The target is a putative transcriptional regulator from Pseudomonadota.

Target sequence: MSKPSVPWCSVSATVDVISGKWKPTILYYLKDQPRRFNELRRLTPYITQRMLTLQLRALENDGIISRTVLGQVPPSVEYAITDRGLTLAPLLDQMGDWGEAYVRRSEEGAAREDATAPTSTAGSAAPRS

Starting minibinder sequence: PPPPTPEEEALIDRIYSAKEVIEVYQEELQALAASGADDEERRRELIANIAEQERILREAKAELQRRRRERARQ

Modelled complex:
Amino acid sequence: MSKPSVPWCSVSATVDVISGKWKPTILYYLKDQPRRFNELRRLTPYITQRMLTLQLRALENDGIISRTVLGQVPPSVEYAITDRGLTLAPLLDQMGDWGEAYVRRSEEGAAREDATAPTSTAGSAAPRS
Amino acid sequence: PPPPTPEEEALIDRIYSAKEVIEVYQEELQALAASGADDEERRRELIANIAEQERILREAKAELQRRRRERARQ
């Protein structure tokens, strides 16, 4: 979503900032302390280096994190959440709560379906998907 | 493939950190050019710093490659 051609929505602005699989995770680790790229890489071992860089760049471009050169020999760059970025933490917590409840309802539905005795469909052990 | 040794990990870290520093300085150079600021001293400093980081990057990559080749022979 590059540019809205319709009336701007404040919820959409928030989604544009935090959307993506890894941005909330990165912000989770930055909310407590600044971190170097290699520290973030070790904290998120299943994110490729390329993907981590892209996510950090997007967050920086949106003003949510900052990037500071700490040293040149040896080279070192530190990422820190900004004051604006810190305001997202309670929102991310609320989204996490909603998502947990959503997944729980889905798991309860699946568990109820799995717990259905075979007597409701004689000779059929599992649904086809 | 075998996991990196601690020495190889340090080289990988240096490679990525040098790339990050280069990117920061290149963005600052671009901002100076776009703003029309006449800060020749800062521009020269950024160019020199980028060149040094590129040297560090090349050396770390070459050393990492050398260590990997040596381990492959063993």

All structures and binding outcomes here are computed predictions of the interface, and none has been tested by experiment.

## Mutant 1: position 24

In the binder's valine 24 to serine mutant, the predicted interaction with the target is strengthened. Val24, on the first helix, rests against the target's Arg67 and Val69. Serine gives up Val69 but adds a hydrogen bond to Arg67, suggesting that a small polar group suits this spot. The binder's Asn49 also comes to lie against target Gln72. This mutant becomes the baseline, the design on which further substitutions are made.

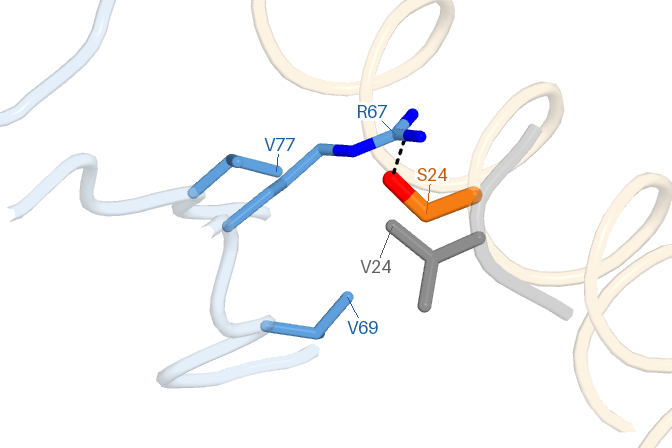
Valine 24 to serine, with the old side chain in gray, the new one in orange, and target Arg67, Val69 and Val77 in blue. In every panel, a dashed line is a polar contact in that particular model; the text counts only contacts that most of the models share.

## Mutant 2: position 13

With aspartate 13 to isoleucine, the binder is expected to bind far less avidly. Asp13, on the first helix, forms salt bridges with the target's Arg41 and Arg42 and a backbone hydrogen bond to its Asn38. The mutant has no reliable bound position, plausibly because a hydrophobic side chain cannot pair with those positive charges.

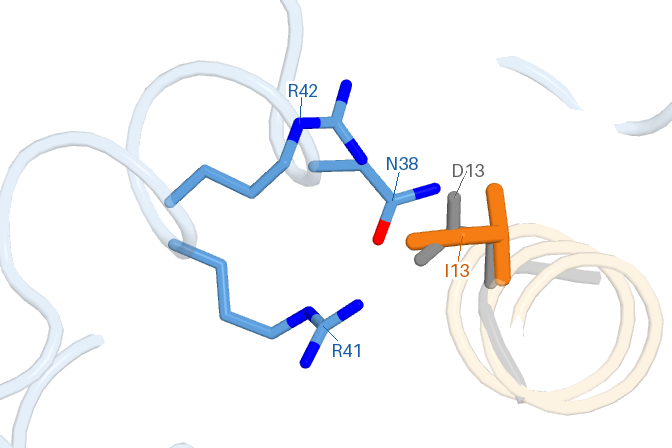
Aspartate 13 to isoleucine, overlaid on the baseline's pose, with target Asn38, Arg41 and Arg42.

## Mutant 3: positions 21 and 49

The model estimates that valine 21 to serine with asparagine 49 to glutamine greatly diminishes binding. In the baseline, Val21 sits on a hydrophobic patch of target Val69, Pro75 and Val77, while Asn49 reaches target Gln72 from the second helix. No convincing complex emerges for the mutant. A polar serine may suit that patch poorly, but the two substitutions cannot be separated.

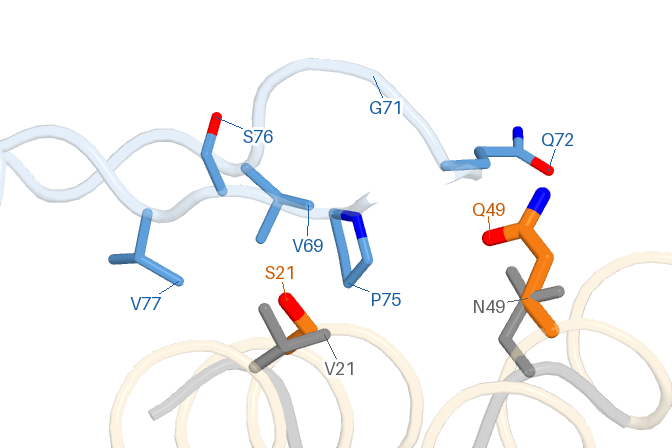
Valine 21 to serine and asparagine 49 to glutamine, near target Val69, Gln72, Pro75 and Val77.

## Mutant 4: position 20

In the glutamate 20 to aspartate mutant, the predicted interaction is much weaker. Glu20, midway along the first helix, lies against target Phe37 and Val77, hydrogen bonds to Thr53 and Tyr79, and pairs with Arg57. Aspartate, one carbon shorter, keeps only Val77 and Tyr79, so reach appears to matter.

The binder's Asp13 also loses its bonds to target Asn38, Arg41 and Arg42 and pairs with Arg36 instead. New bonds from binder Glu9 to target Asn38 and Arg42 apparently do not compensate.

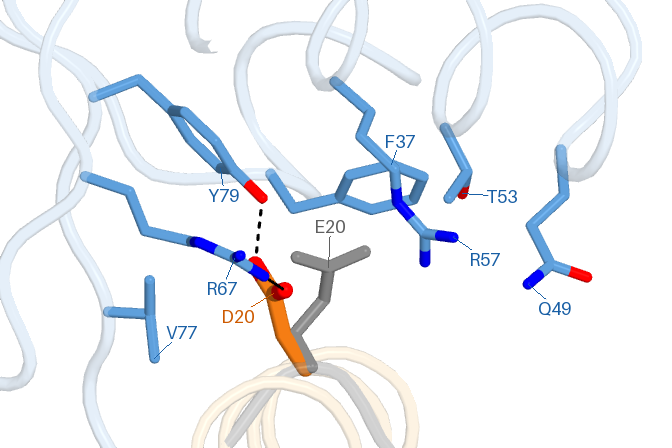
Glutamate 20 to aspartate, among target Phe37, Thr53, Arg57, Val77 and Tyr79.

## Mutant 5: positions 20 and 27

With glutamate 20 to glutamine and glutamate 27 to aspartate, the binder is predicted to bind more avidly. Gln20 loses the salt bridge to target Arg57, but it matches glutamate in length and retains Phe37, Val77 and the hydrogen bonds to Thr53 and Tyr79. Charge therefore seems dispensable here.

Two helical turns away, Asp27 keeps the salt bridges to target Arg57 and Arg67, although it lies near the like-charged Glu60. The binder's Asn49 slips off target Gln72. These contacts do not readily explain the gain, and neither substitution can be credited alone. Both join Ser24 in the baseline.

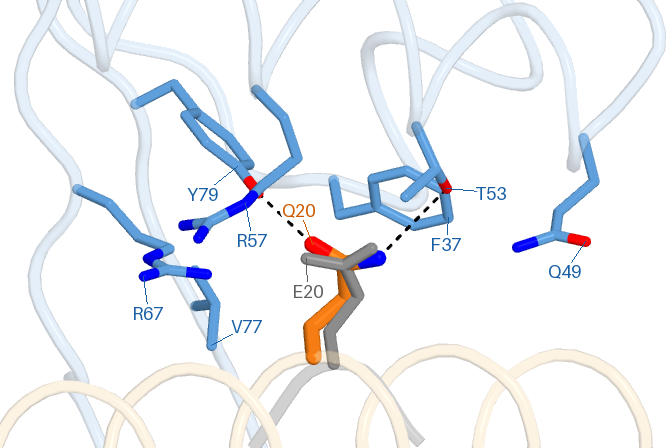
Glutamate 20 to glutamine, among target Phe37, Thr53, Arg57, Val77 and Tyr79.

## Mutant 6: positions 20 and 25

By the model's estimate, glutamine 20 to tryptophan with tyrosine 25 to leucine sharply reduces binding. The mutant cannot be placed on the target with confidence. Tryptophan may be too bulky for the site where Gln20 bonds to target Thr53 and Tyr79, and leucine cannot reproduce the hydrogen bond from Tyr25 to target Gln72. Either or both could be responsible.

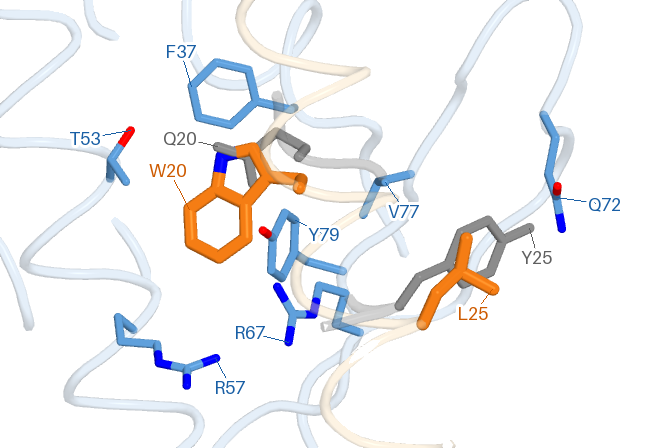
Glutamine 20 to tryptophan and tyrosine 25 to leucine, with target Phe37, Thr53, Gln72, Val77 and Tyr79.

## Mutant 7: position 21

In the valine 21 to leucine mutant, the modelled interaction is weakened. Leucine keeps target Val69, Pro75 and Val77 and adds Gln72, while binder Tyr16 gains target Asn38. However, the binder's Asp13 trades its bonds to target Asn38, Arg41 and Arg42 for a salt bridge with Arg36. The larger side chain may shift the helix, so that a local gain carries a distant cost.

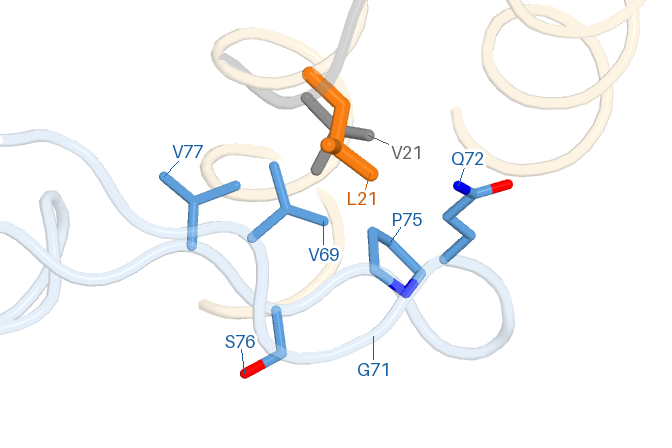
Valine 21 to leucine, beside target Val69, Gln72, Pro75 and Val77.

## Mutant 8: positions 12 and 27

With isoleucine 12 to threonine and aspartate 27 to tyrosine, the binder is expected to hold the target less tightly. Position 12, on the first helix, only grazes target Arg41 in either form. Tyr27 leans on target Arg57 but forfeits the salt bridges to Arg57 and Arg67. That loss is the likelier cause, though it is not tested alone.

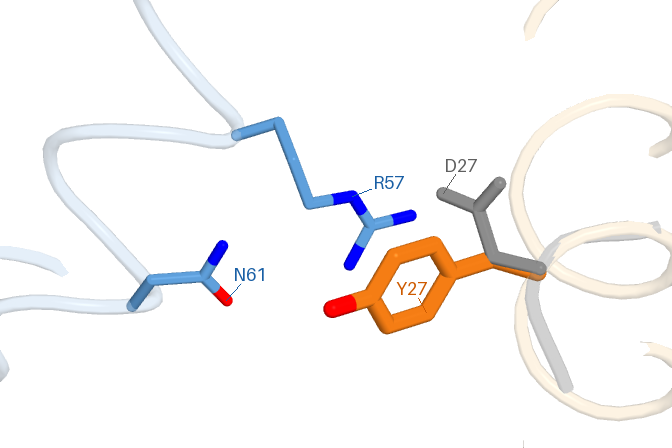
Aspartate 27 to tyrosine, with the baseline binder overlaid on the new pose, near target Arg57 and Asn61.

## Mutant 9: position 20

The model estimates that glutamine 20 to phenylalanine diminishes binding. The ring contacts target Phe37, Thr53, Arg67 and Val77 but cannot hydrogen bond to Thr53 or Tyr79. Binder Asn49 gains a hydrogen bond to target Gln72, while binder Asp13 loses its bonds to target Asn38, Arg41 and Arg42. Simply filling this site seems insufficient without a polar tip at a suitable distance.

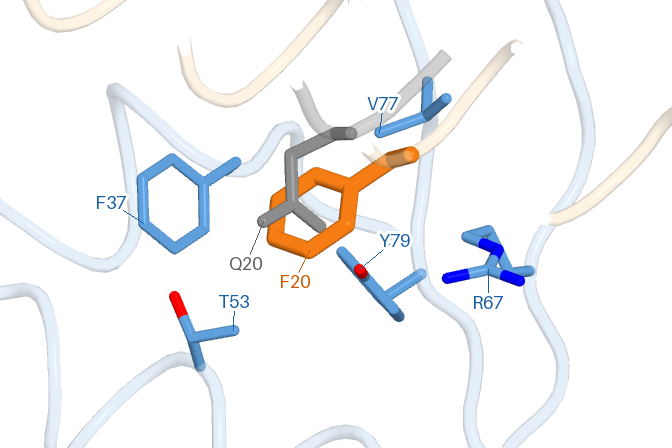
Glutamine 20 to phenylalanine, among target Phe37, Thr53, Arg67, Val77 and Tyr79.

## Mutant 10: position 23

In the glutamate 23 to methionine mutant, the computed interaction is stronger. Glu23, on the first helix, forms a salt bridge with target Arg67. Methionine instead lies against target Thr53, Arg57 and Arg67. Arginine has a hydrocarbon stem as well as a charged tip, which may explain why a flexible nonpolar neighbor does well. The binder's Asp27 is also no longer close to target Glu60, possibly easing repulsion. Met23 enters the baseline.

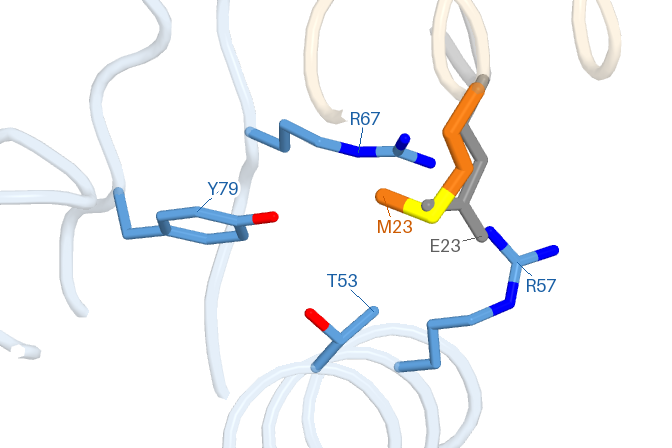
Glutamate 23 to methionine, beside target Thr53, Arg57, Arg67 and Tyr79.

## Mutant 11: positions 17 and 73

With serine 17 to asparagine and arginine 73 to alanine, the binder is predicted to bind less avidly. Ser17, on the first helix, hydrogen bonds to target Asn38 and touches Pro75. Asparagine keeps both and adds a hydrogen bond to the Pro75 backbone. Binder position 73, on the second helix, has no lasting target contact in either form. The contacts do not explain the decline.

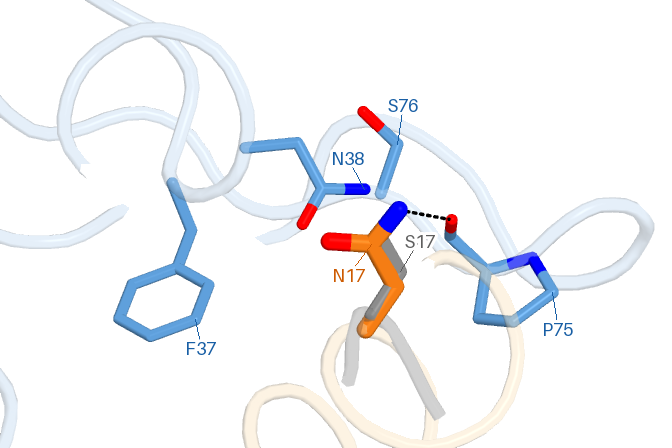
Serine 17 to asparagine, with target Phe37, Asn38, Pro75 and Ser76.

## Mutant 12: position 19

The model estimates that lysine 19 to glutamate leaves binding about the same. Lys19 is on the first helix but has no consistent target partner, and glutamate only brushes target Gln49. Reversing the charge probably matters little at the edge of the interface. The baseline keeps lysine.

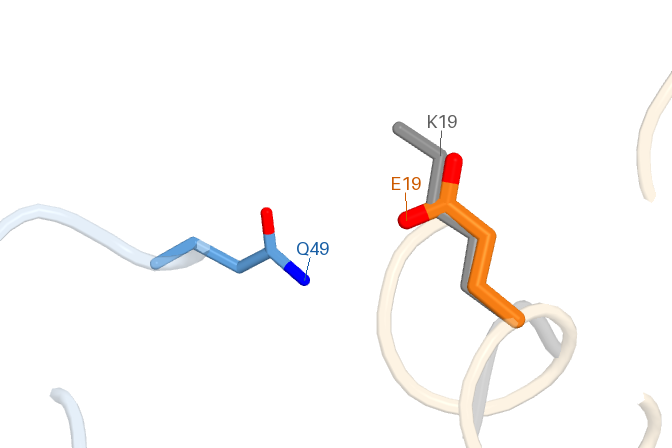
Lysine 19 to glutamate, near target Gln49.

## Mutant 13: position 16

In the tyrosine 16 to alanine mutant, the predicted interaction is essentially preserved. Tyr16, on the first helix, lies against target Phe37, Arg41 and Gln49. Alanine still reaches the first two, suggesting that the ring adds little overall. The baseline keeps tyrosine.

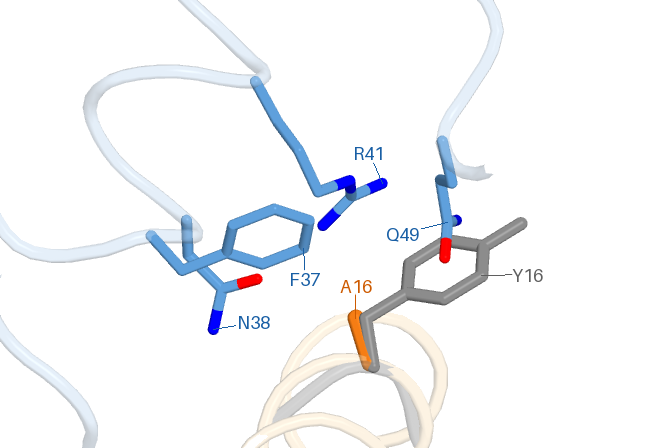
Tyrosine 16 to alanine, with target Phe37, Asn38, Arg41 and Gln49.

## Mutant 14: positions 17 and 54

With serine 17 to asparagine and glutamate 54 to lysine, weaker binding is expected. Asn17 retains serine's contacts, bonds to the backbone of target Pro75 and also touches Ser76. Binder position 54, on the second helix, has no stable target contact before or after. This points toward position 17, although a double mutant cannot settle the matter.

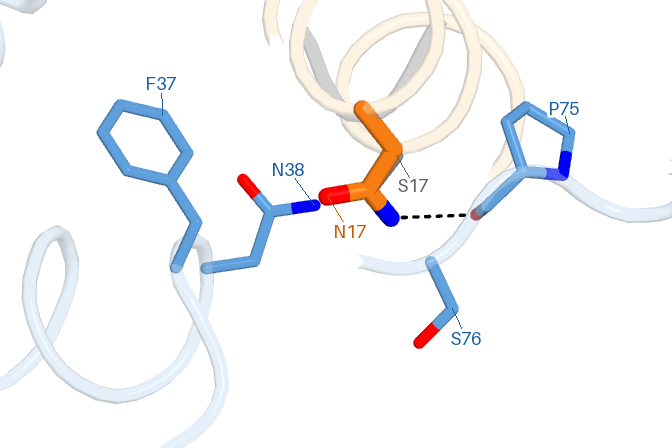
Serine 17 to asparagine, near target Phe37, Asn38, Pro75 and Ser76.

## Mutant 15: position 17

The model estimates that serine 17 to asparagine alone diminishes binding. Asparagine again keeps target Asn38 and Pro75 while adding the backbone hydrogen bond and the Ser76 contact. This substitution is thus enough to account for the decline in mutants 11 and 14. The extra contacts do not show why, but the space may be too tight for a side chain larger than serine.

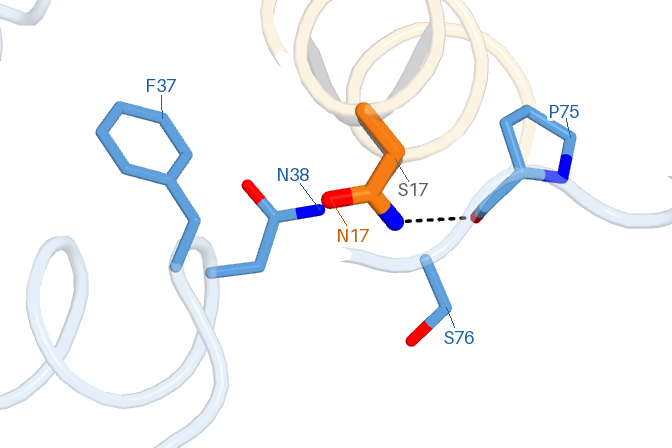
Serine 17 to asparagine, beside target Phe37, Asn38, Pro75 and Ser76.

## Mutant 16: position 65

In the glutamine 65 to alanine mutant, the modelled interaction is roughly unchanged. Neither side chain engages the target consistently from this second-helix position, which fits a neutral result. The substitution is not carried forward.

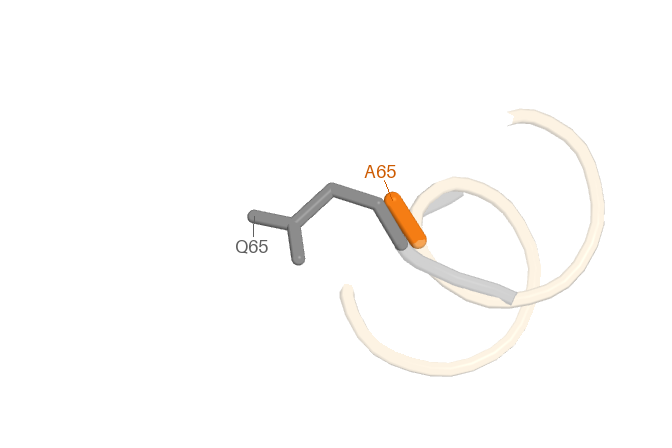
Glutamine 65 to alanine, with no target residue close enough to draw.

## Mutant 17: positions 17 and 61

With serine 17 to asparagine and lysine 61 to glutamine, the binder is predicted to bind less tightly. Asn17 adds its bond to the backbone of target Pro75 while keeping serine's contacts. Binder position 61, on the second helix, has no persistent target partner either way. The outcome agrees with that of asparagine alone.

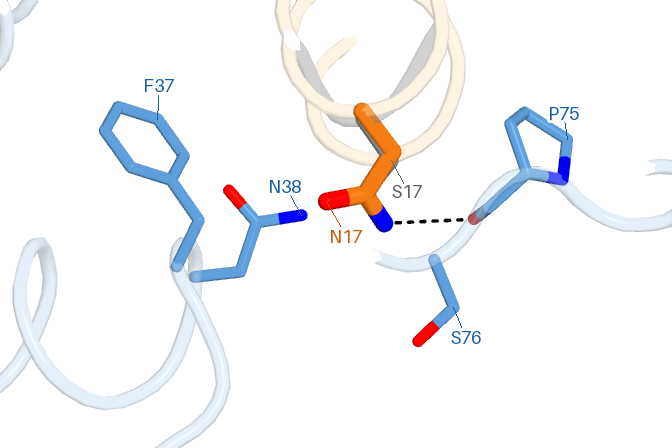
Serine 17 to asparagine, among target Phe37, Asn38, Pro75 and Ser76.

## Mutant 18: position 16

By the model's estimate, tyrosine 16 to lysine greatly reduces binding. Tyrosine rests on target Phe37, Arg41 and Gln49, whereas the lysine mutant yields no dependable complex. Since alanine is tolerated, loss of the ring is an unlikely explanation. A long, positively charged side chain beside target Arg41 is the more plausible problem.

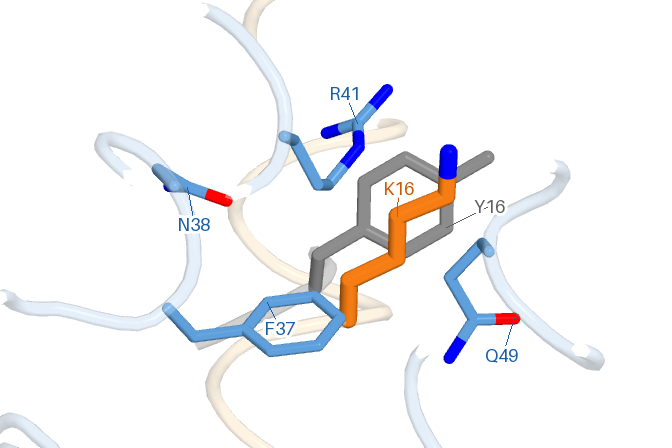
Tyrosine 16 to lysine, with target Phe37, Asn38, Arg41 and Gln49.

## Mutant 19: position 17

In the serine 17 to phenylalanine mutant, the predicted interaction is severely weakened. No bound arrangement is well supported. Phenylalanine cannot make serine's hydrogen bond to target Asn38 and probably crowds Pro75. Together with the milder decline for asparagine, this suggests a penalty that grows with size.

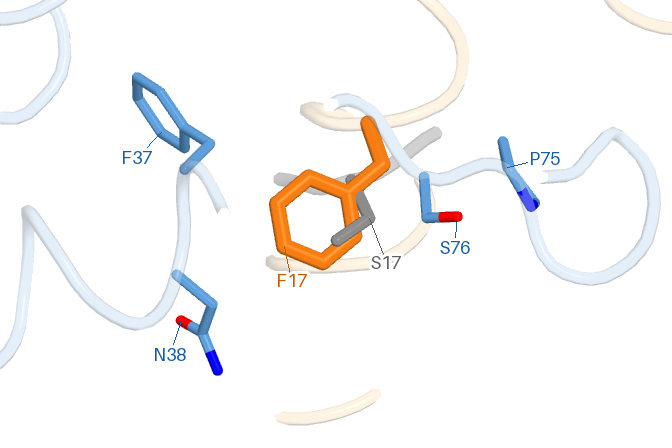
Serine 17 to phenylalanine, with target Phe37, Asn38, Pro75 and Ser76.

## What the predictions favor

The best design is mutant 10, which is predicted to bind far better than the start. It carries glutamate 20 to glutamine, glutamate 23 to methionine, valine 24 to serine and glutamate 27 to aspartate.

Final sequence: PPPPTPEEEALIDRIYSAKQVIMSYQDELQALAASGADDEERRRELIANIAEQERILREAKAELQRRRRERARQ

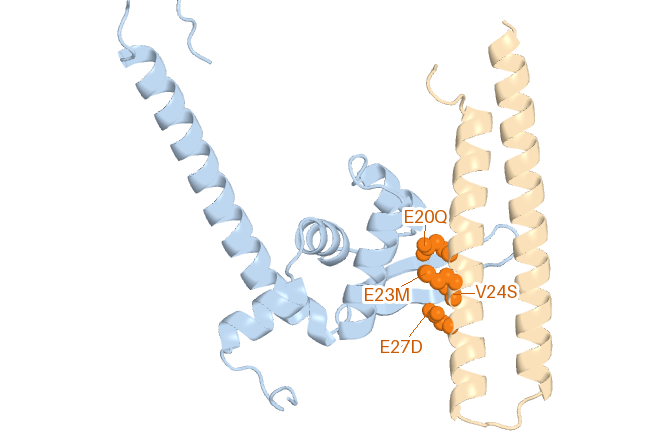
The final complex, with the target in pale blue, the binder in pale orange and the side chains that differ from the start as orange spheres.

The binder's first helix carries most of the interface, supported by Asn49, Gln53 and Ile56 of the second helix at the target loop bearing Gln72 and Pro75. The predictions favor an acidic residue at each end of the contact face: Asp13 for target Arg41 and Arg42, and probably Asp27 for target Arg57 and Arg67. Between them, they favor a small serine at 17, a polar side chain of glutamine's length at 20, a compact valine at 21, a flexible nonpolar methionine at 23 and a hydrogen-bonding serine at 24.

Binder positions 19 and 65 tolerate the substitutions tried, and 16 accepts alanine. The predictions disfavor a hydrophobic residue at 13, lysine at 16, added bulk at 17 or 21, and a shortened or aromatic side chain at 20.